The surface covered by this nanobody, on a cadherin domain-containing protein from Clupeocephala, had two parts. One was a patch of strands and loops that mixed acidic side chains with hydrophobic ones. The other was a helix that presented a tryptophan, a valine and an alanine.

The target sequence was: SILICNLSHGLFQTTSPSFMECLSENTPVDTVVFTSQATDADSGPNSYVEYSLRGPYGNKFSIGTVDGDVRLVGELDREELSNYTLTVVATDKGEPPLSSTMDVTMMVLDVNDNTPSFSQNIYDIEIEENTLTGTDVIQVFASDADEGTNGQIRFSISGGNTNADFRIDSVTGVISVAKQLDREARSSYSLVVQAADRGSSPRVDRTTVNIVFSGENWGDVARKDVRRFHINLLHRV

The nanobody began as: EVQLVESGGGLVQTGDSLRLSCAASGSDLAYQPFAWFRQAPGKQRELVARVAGLSDTGYADFAKVRFTISRDTAKQTVYLQMSSLRPEDTAVYYCAVLFRGDVYWGQGTQVTVSS

Predicted structure:
């Protein structure tokens, strides 16, 4: 929308005290975001108006005194402030001078400009050969600084999941055993785990979760000779 | 290098409770299989409790009702909550972890239960 301030014969009038505009957070500095135009229902020598902005946002927005162009002069950061209410003042040169005001709310829109990021590039875990179906074996974590759907992360296993032996909770990142495991058939996995945001152009990160069966049975570990314990540790794991 | 440090042992009376801690350092051990063992004088070392993954736990028969193993993955610490202690529980308690094909042990913490 375009802000319009009504002007009349030495007297300003406004009929629309507020408007709402949307502005992408990556809007370049020096962009004209809207143009104010005061209109005068009563034409006359008071048609000249000067524009100003009232309020605290001079570090982000300016207005051309004559042309009414509202220009971004500082970078936007939706995490700093997600909306701005600008008060545009149009003042004539009458005697006495008269003014009209209009509020414009600038809503700052999020941009999907951050990639999800896993807390670790690689996870190494051992599981016991008796691990049951349904067992939660590890939780992966990822973060994304974006908001809304752009900052919502969904997890999936995109590779290395032979026979779908594991599954991941798409929201929590918890990996669990999906099928009865057979150490004799397969002793290790290298799962490729993906974190994707839910933006319209999703960004992704990947990590590797290495899962191996332990070569040790805790019962056998307990029964070993204490004096030779250190040597057996080297052979078992 | 992997290091395990047990703490929380001591002298207690029959019926008391103790919580043992095993702090792990030197590698990323938060999700590795851990176990508590104990060794009484003149006896073989025996498994008390184990934990794998997030919460896959198992217990020896003598510990099943009275002891609880748990873990804090953020601190890489494993706990053994022991309740209703008996003189037969007197032993050195050891923490162990499986990591990259090896078993690593702590130095142990003494638990003594008087009648």
């Amino acid at each position: 929308s375009i802000l319009i301030c009504n002007l009349s014969h030495g007297l300003f009038q406004t009929t629309s005290p507020s408007f709402m505009e949307c502005l992408s957070e990556n809007t370049p500095v020096d962009t004209v975001v809207f143009t104010s135009q005061a209109t005068d229902a009563d034409s006359g020598p008071n048609s000249y108006v000067e524009y100003s902005l009232r309020g605290p946002y001079g570090n982000k927005f300016s207005i051309g005194t004559v042309d009414g162009d509202v220009r971004l002069v500082g970078e936007l950061d939706r995490e700093e402030l997600s909306n701005y209410t600008l008060t545009v003042v149009a003042t004539d040169k009458g005697e006495p001078p008269l003014s009209s005001t209009m509020d414009v709310t600038m809503m700052v829109l999020d941009v999907n400009d951050n990639t999800p990021s896993f807390s670790q590039n690689i996870y190494d875990i051992e599981i016991e050969e008796n691990t049951l179906t349904g067992t939660d074996v590890i939780q992966v974590f990822a973060s994304d600084a974006d908001e809304g759907t752009n900052g919502q992360i969904r997890f999936s296993i995109s590779g290395g999941n032979t026979n779908a032996d594991f599954r991941i909770d798409s929201v929590t990142g918890v990996i669990s055993v999906a099928k009865q495991l057979d150490r004799e058939a397969r002793s290790s996995y290298s799962l490729v785990v993906q974190a994707a945001d839910r933006g319209s152009s999703p960004r992704v990160d990947r990590t590797t979760v290495n899962i191996v069966f332990s070569g040790e049975n805790w019962g056998d570990v307990a029964r070993k000779d204490v004096r030779r314990f250190h040597i057996n540790l080297l052979h078992r794991v | 290098e992997v290091q395990l440090v047990e703490s929380g042992g001591g002298l207690v009376q029959t019926g008391d409770s103790l919580r043992l801690s095993c702090a792990a350092s030197g590698s990323d051990l938060a999700y590795q299989p851990f176990a508590w063992f104990r060794q009484a004088p003149g006896k073989q070392r025996e498994l008390v409790a184990r934990v794998a993954g997030l919460s896959d736990t198992g217990y020896a028969d003598f510990a099943k009702v009275r002891f609880t193993i748990s873990r804090d993955t953020a601190k890489q610490t494993v706990y053994l909550q022991m309740s209703s202690l008996r003189p037969e529980d007197t032993a050195v308690y050891y923490c162990a972890v499986l990591f990259r094909g090896d078993v690593y042990w702590g130095q142990g913490t003494q638990v003594t239960v008087s009648s």

All structures and binding outcomes described here were computed predictions, not measurements. Residues are numbered sequentially along each chain, not by an antibody convention, and every number above 115 belongs to the target.

In the starting model, binder residues A35, F37, L47, R50, A96 and L98 surrounded W218 of the target helix, while V103 and W105 lay against V221. Binder R50 and R100 formed salt bridges with target E128 and D124, respectively. Each variant was made from the best design so far, called the parent sequence, and compared with it.

Scoring L54G, in CDR2, suggested much poorer binding to the target. The leucine had rested against target D136 and V174 while its backbone hydrogen-bonded to that of D136. The glycine variant could not be placed reliably on the target. Glycine removes the side chain and loosens the backbone, so both kinds of contact may have suffered.

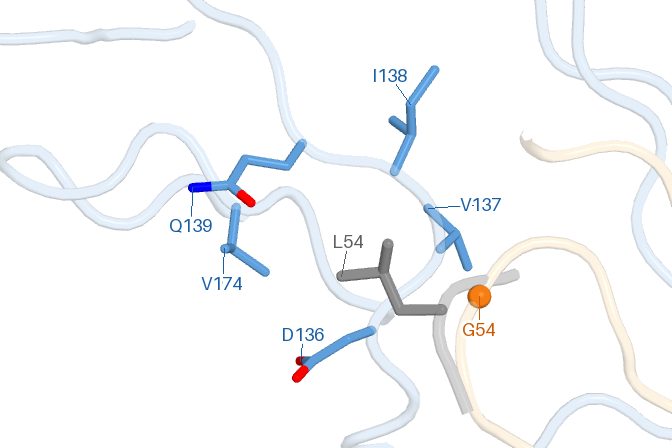
L54G, overlaid on the parent's pose, with the old side chain in gray, the new residue in orange and target D136, V137, I138, Q139 and V174 in blue. Only one of the repeated predictions is pictured each time, with dashes for its possible hydrogen bonds; the text goes by what most predictions agree on, which may be fewer bonds.

Next to the parent sequence, the variant carrying Y31S and R100Y was predicted to bind far worse. Y31 in CDR1 had covered target I125 and I138, and R100 in CDR3 had paired with D124. Serine offers little hydrophobic surface and tyrosine has no positive charge, so either substitution could explain why no dependable binding mode emerged.

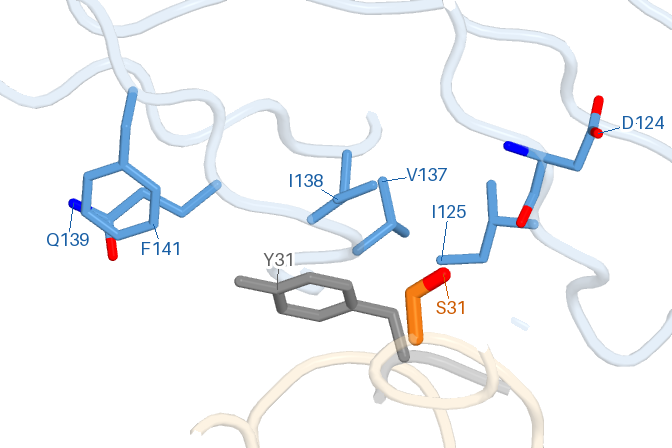
Y31S, overlaid on the parent's pose, near target D124, I125, I138 and Q139.

The CDR3 pair F99Q and R100L was predicted to be unfavorable for binding. F99 had only grazed target E126, whereas R100 had supplied the salt bridge to D124 and a backbone hydrogen bond to E126. Loss of the charge was a plausible cause, but the variant's placement was uncertain and the two substitutions were not separated.

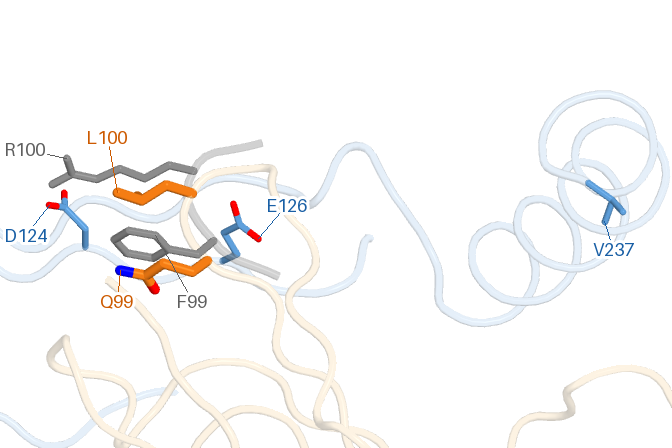
F99Q and R100L with target D124, E126 and V237.

Taken on its own, Y31Q appeared to favor binding in the model. The tyrosine had lain against target I125 and I138. Glutamine kept the I138 contact, reached Q139 and hydrogen-bonded to its backbone. An amide suits an exposed strand backbone, and this bond probably outweighed the lost aromatic packing. The variant became the parent sequence.

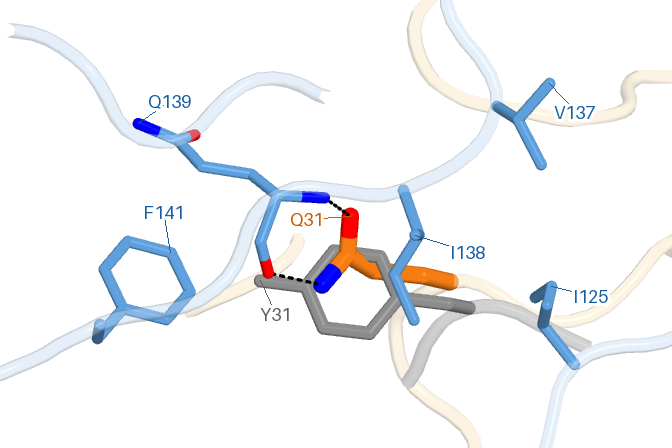
Y31Q with target I125, V137, I138, Q139 and F141.

According to the structural model, P33F greatly decreased binding to the target. This CDR1 proline had sat against target E126, and with phenylalanine the nanobody had no well-defined position. A large, rigid ring may have been hard to fit beside that acidic stretch.

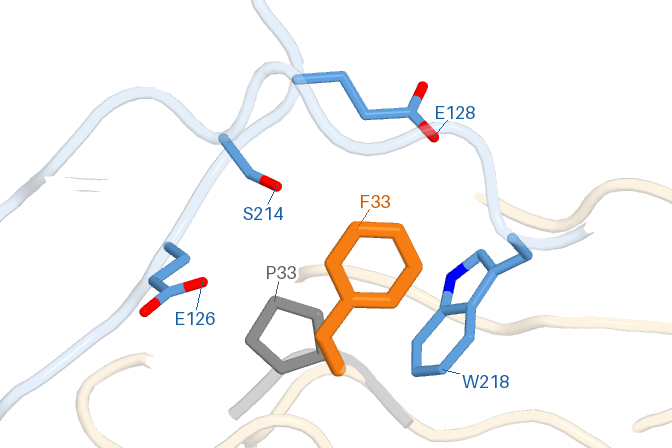
P33F with target E126, E128, S214 and W218.

Scoring A35I, also in CDR1, suggested much poorer binding. Isoleucine still touched target W218, as alanine had, but binder F37 and A96 lost contact with that ring, and Q32 lost its hydrogen bond to the E126 backbone. A new contact between binder R45 and target A222 did not compensate. The added bulk seemed to hold the tryptophan away from its other partners.

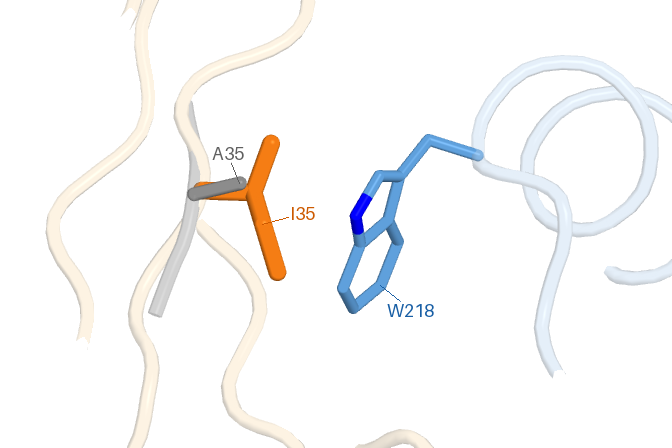
A35I with target W218.

Compared with the parent sequence, the R50L variant was expected to bind far worse. R50 in CDR2 had done two jobs, pairing with target E128 and lining the space around W218. Leucine can provide hydrophobic contact but no salt bridge, which may be why no credible complex was found.

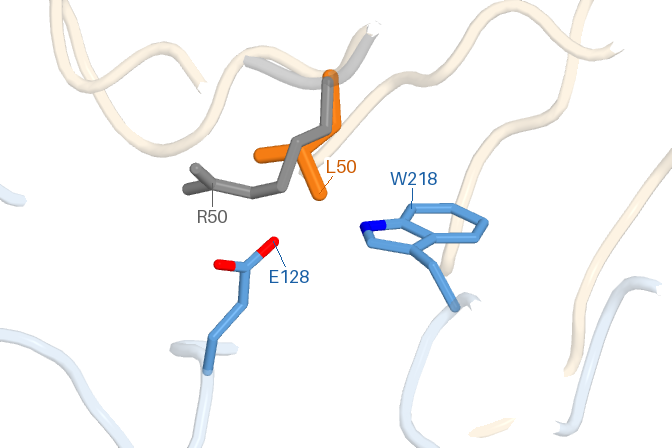
R50L, overlaid on the parent's pose, with target E128 and W218.

Together, D28H and Q31K were computed to be strongly unfavorable for binding. These CDR1 positions had hydrogen-bonded to target Q120 and to the Q139 backbone, respectively. Histidine is bulkier than aspartate, and lysine lacks the amide of glutamine, so either bond could have been disrupted. The modelled complex was too uncertain to show which.

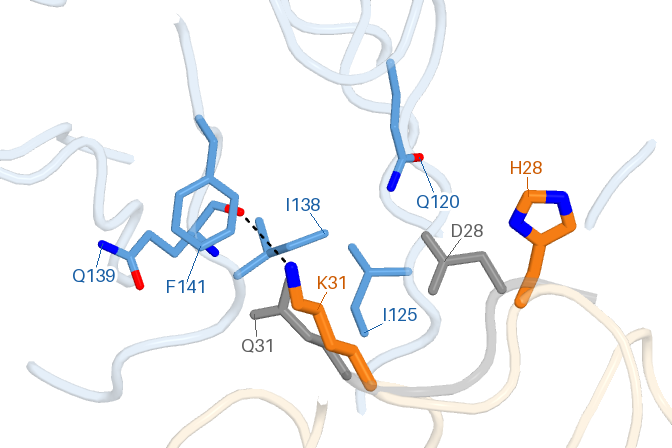
D28H and Q31K with target Q120, I125, I138, Q139 and F141.

By itself, R100W appeared to disfavor predicted binding strongly. Tryptophan could not reproduce the arginine's salt bridge with target D124, and the nanobody took up no reliable orientation. This single substitution supported what the earlier pairs had only suggested, that the site called for a positive side chain.

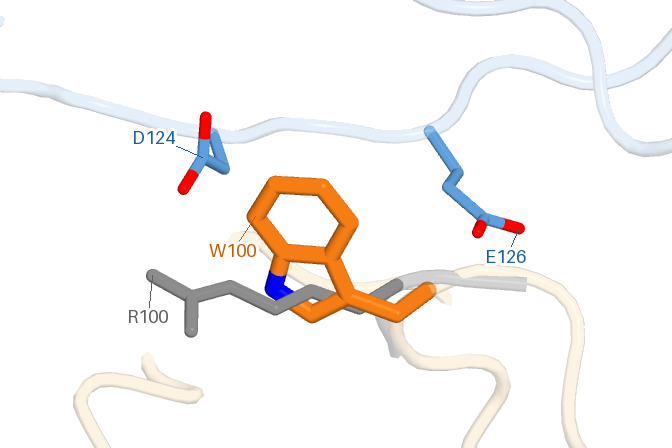
R100W, overlaid on the parent's pose, with target D124 and E126.

In the structural model, A35L decreased binding to the target. Leucine stayed against target W218, but the nanobody shifted. Binder P33 moved from E126 to W218, Q32 lost contacts with I125 and the E126 backbone, and R45 and L47 picked up A222 and G219, respectively. Although less costly than isoleucine, leucine likewise seemed too large for the space beside the tryptophan.

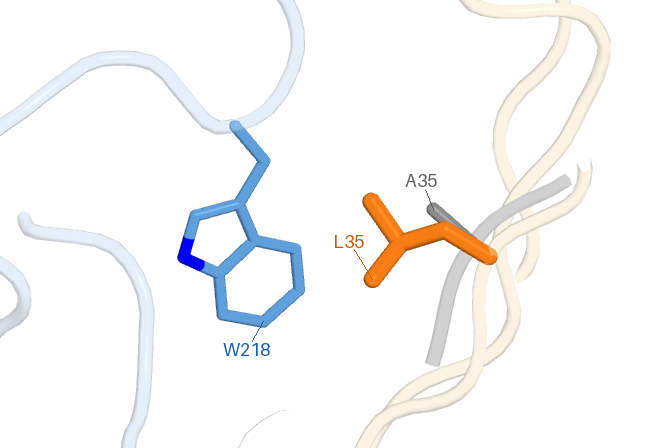
A35L with target W218.

Scoring D28N suggested better binding to the target. Asparagine kept the hydrogen bond to target Q120, though not the aspartate's packing against it, and binder L98 gained a contact with E126. These small changes did not fully explain the gain, but removing a negative charge may have helped against an acidic surface. N28 joined Q31 in the parent sequence.

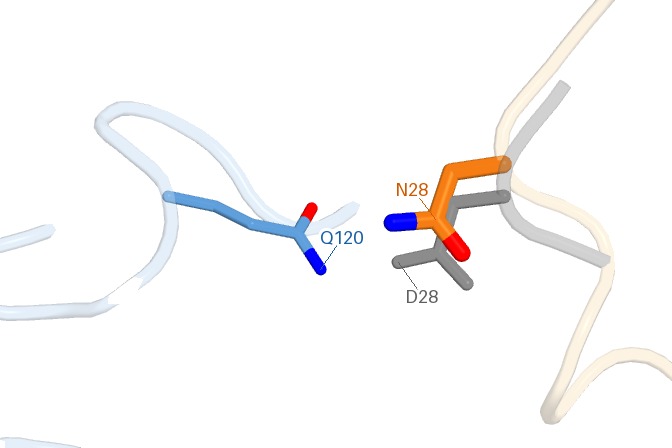
D28N with target Q120.

Next to the parent sequence, the variant with P33L and L98K was predicted to bind better. L33 lay against target E126 and E128, as proline had. In CDR3, K98 gave up the leucine's contact with E126 but stayed against W218 and added hydrogen bonds to S214 and the E216 backbone. Lysine plausibly suited this site because its hydrocarbon stem can rest on a ring while its amino group reaches polar partners. Binder Q32 lost its bond to the E126 backbone. Neither substitution could be credited alone, and both were carried forward.

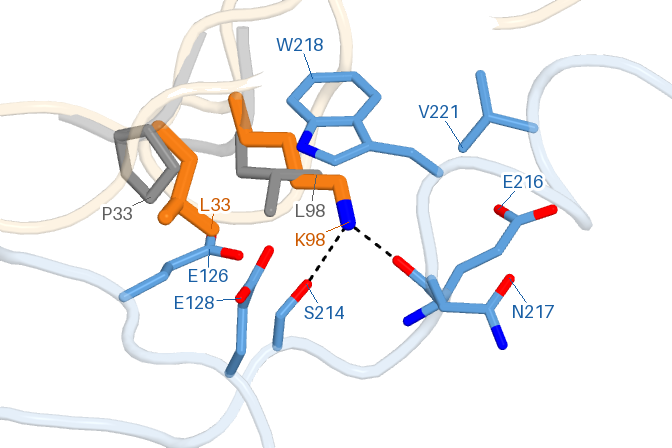
P33L and L98K with target E126, E128, S214, E216 and W218.

Q31Y combined with F99Y was predicted to be highly unfavorable for binding. Y31 spread across target D136 through Q139 without the glutamine's hydrogen bond, while Y99 only brushed D124 and E126. The nanobody shifted, and although R100 gained packing against D124, the hydrogen bonds from N28 to Q120 and from L54 to D136 were lost, as was the packing of R50 against E128.

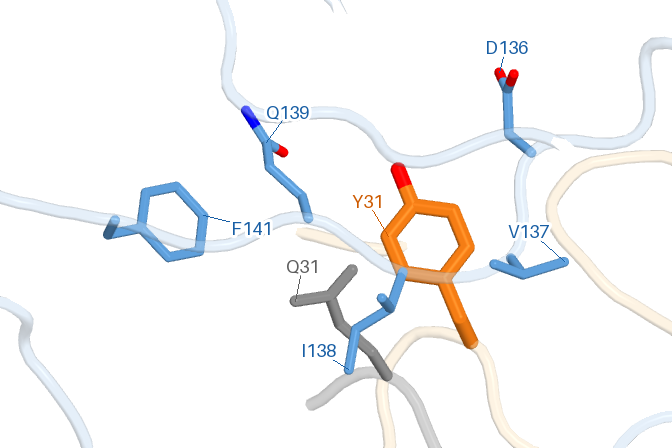
Q31Y with target D136, V137, I138, Q139 and F141.

Taken on its own, Q31Y appeared to disfavor modelled binding strongly. Tyrosine still met target I138 and Q139 but made no hydrogen bond to the Q139 backbone. The reversion was thus enough to cause a large loss without F99Y, which again pointed to the value of that bond.

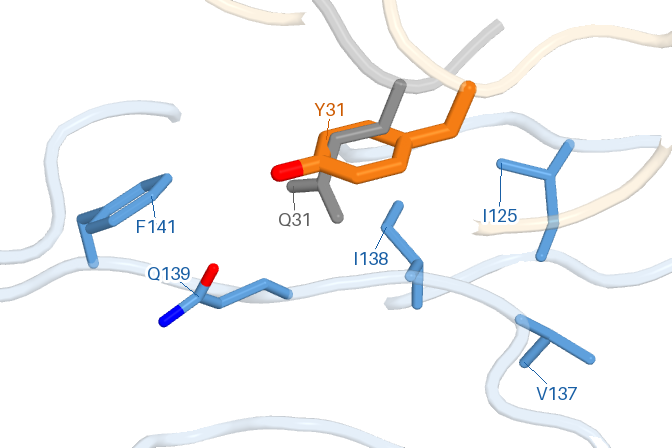
Q31Y with target I125, V137, I138, Q139 and F141.

According to the structural model, L54A with K98Y sharply decreased binding. In the parent, L54 touched target D136, I138, Q139 and V174, a patch that alanine was probably too small to cover. Tyrosine was unlikely to match the lysine's bonds to S214 and E216. No trustworthy arrangement emerged, and either substitution could have been responsible.

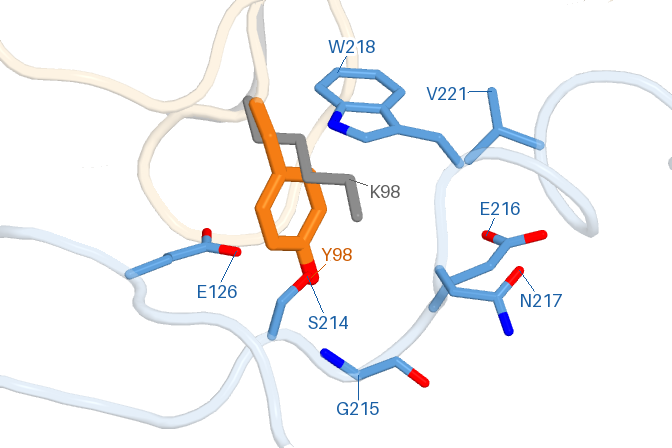
K98Y, overlaid on the parent's pose, with target E126, S214, E216 and W218.

Scoring F34M together with F99Y suggested poorer binding to the target. Both binder positions stayed at the margin of the interface, with residue 34 skimming target W218 before and after, and Y99 lightly touching D124 as well as E126. Binder D56 lost its contact with T135, but the contacts offered no clear explanation. The parent sequence was retained.

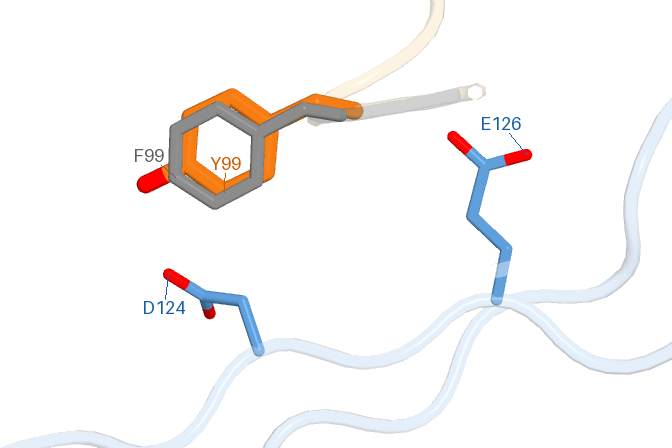
F99Y with target D124 and E126.

The best design overall carried D28N, Y31Q, P33L and L98K. It was predicted to bind far better than the starting nanobody, and its interface was modelled with confidence.

Its sequence was: EVQLVESGGGLVQTGDSLRLSCAASGSNLAQQLFAWFRQAPGKQRELVARVAGLSDTGYADFAKVRFTISRDTAKQTVYLQMSSLRPEDTAVYYCAVKFRGDVYWGQGTQVTVSS

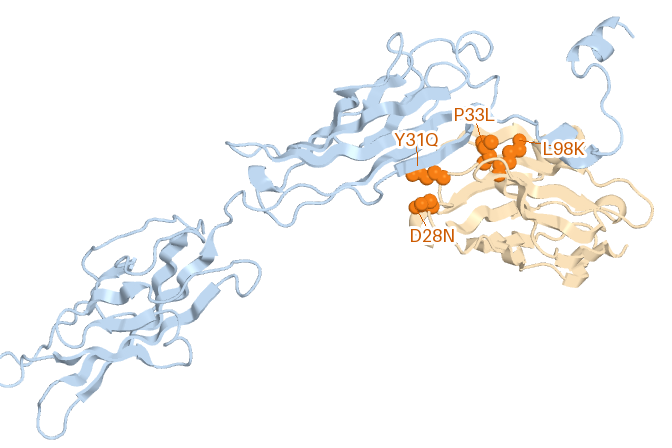
The whole final complex, with the target in pale blue, the binder in pale orange and the side chains that differ from the start as orange spheres.

Against the target helix, the predictions favored a binder that enclosed W218 without crowding it. That meant a small alanine at position 35, with F37, L47 and A96 around the ring and V103 and W105 against V221. Lysine at 98, introduced together with leucine at 33, added hydrogen bonds to the neighboring target loop.

Across the strands and loops, the predictions favored arginines at 50 and 100 to pair with target E128 and D124, and leucine at 54 to cover the patch around D136 and V174. Neutral amides were preferred at 28 and 31, where they bonded to Q120 and the Q139 backbone. The changes to avoid were removing either arginine, shrinking residue 54, enlarging residue 35, and placing tyrosine at 31 or phenylalanine at 33.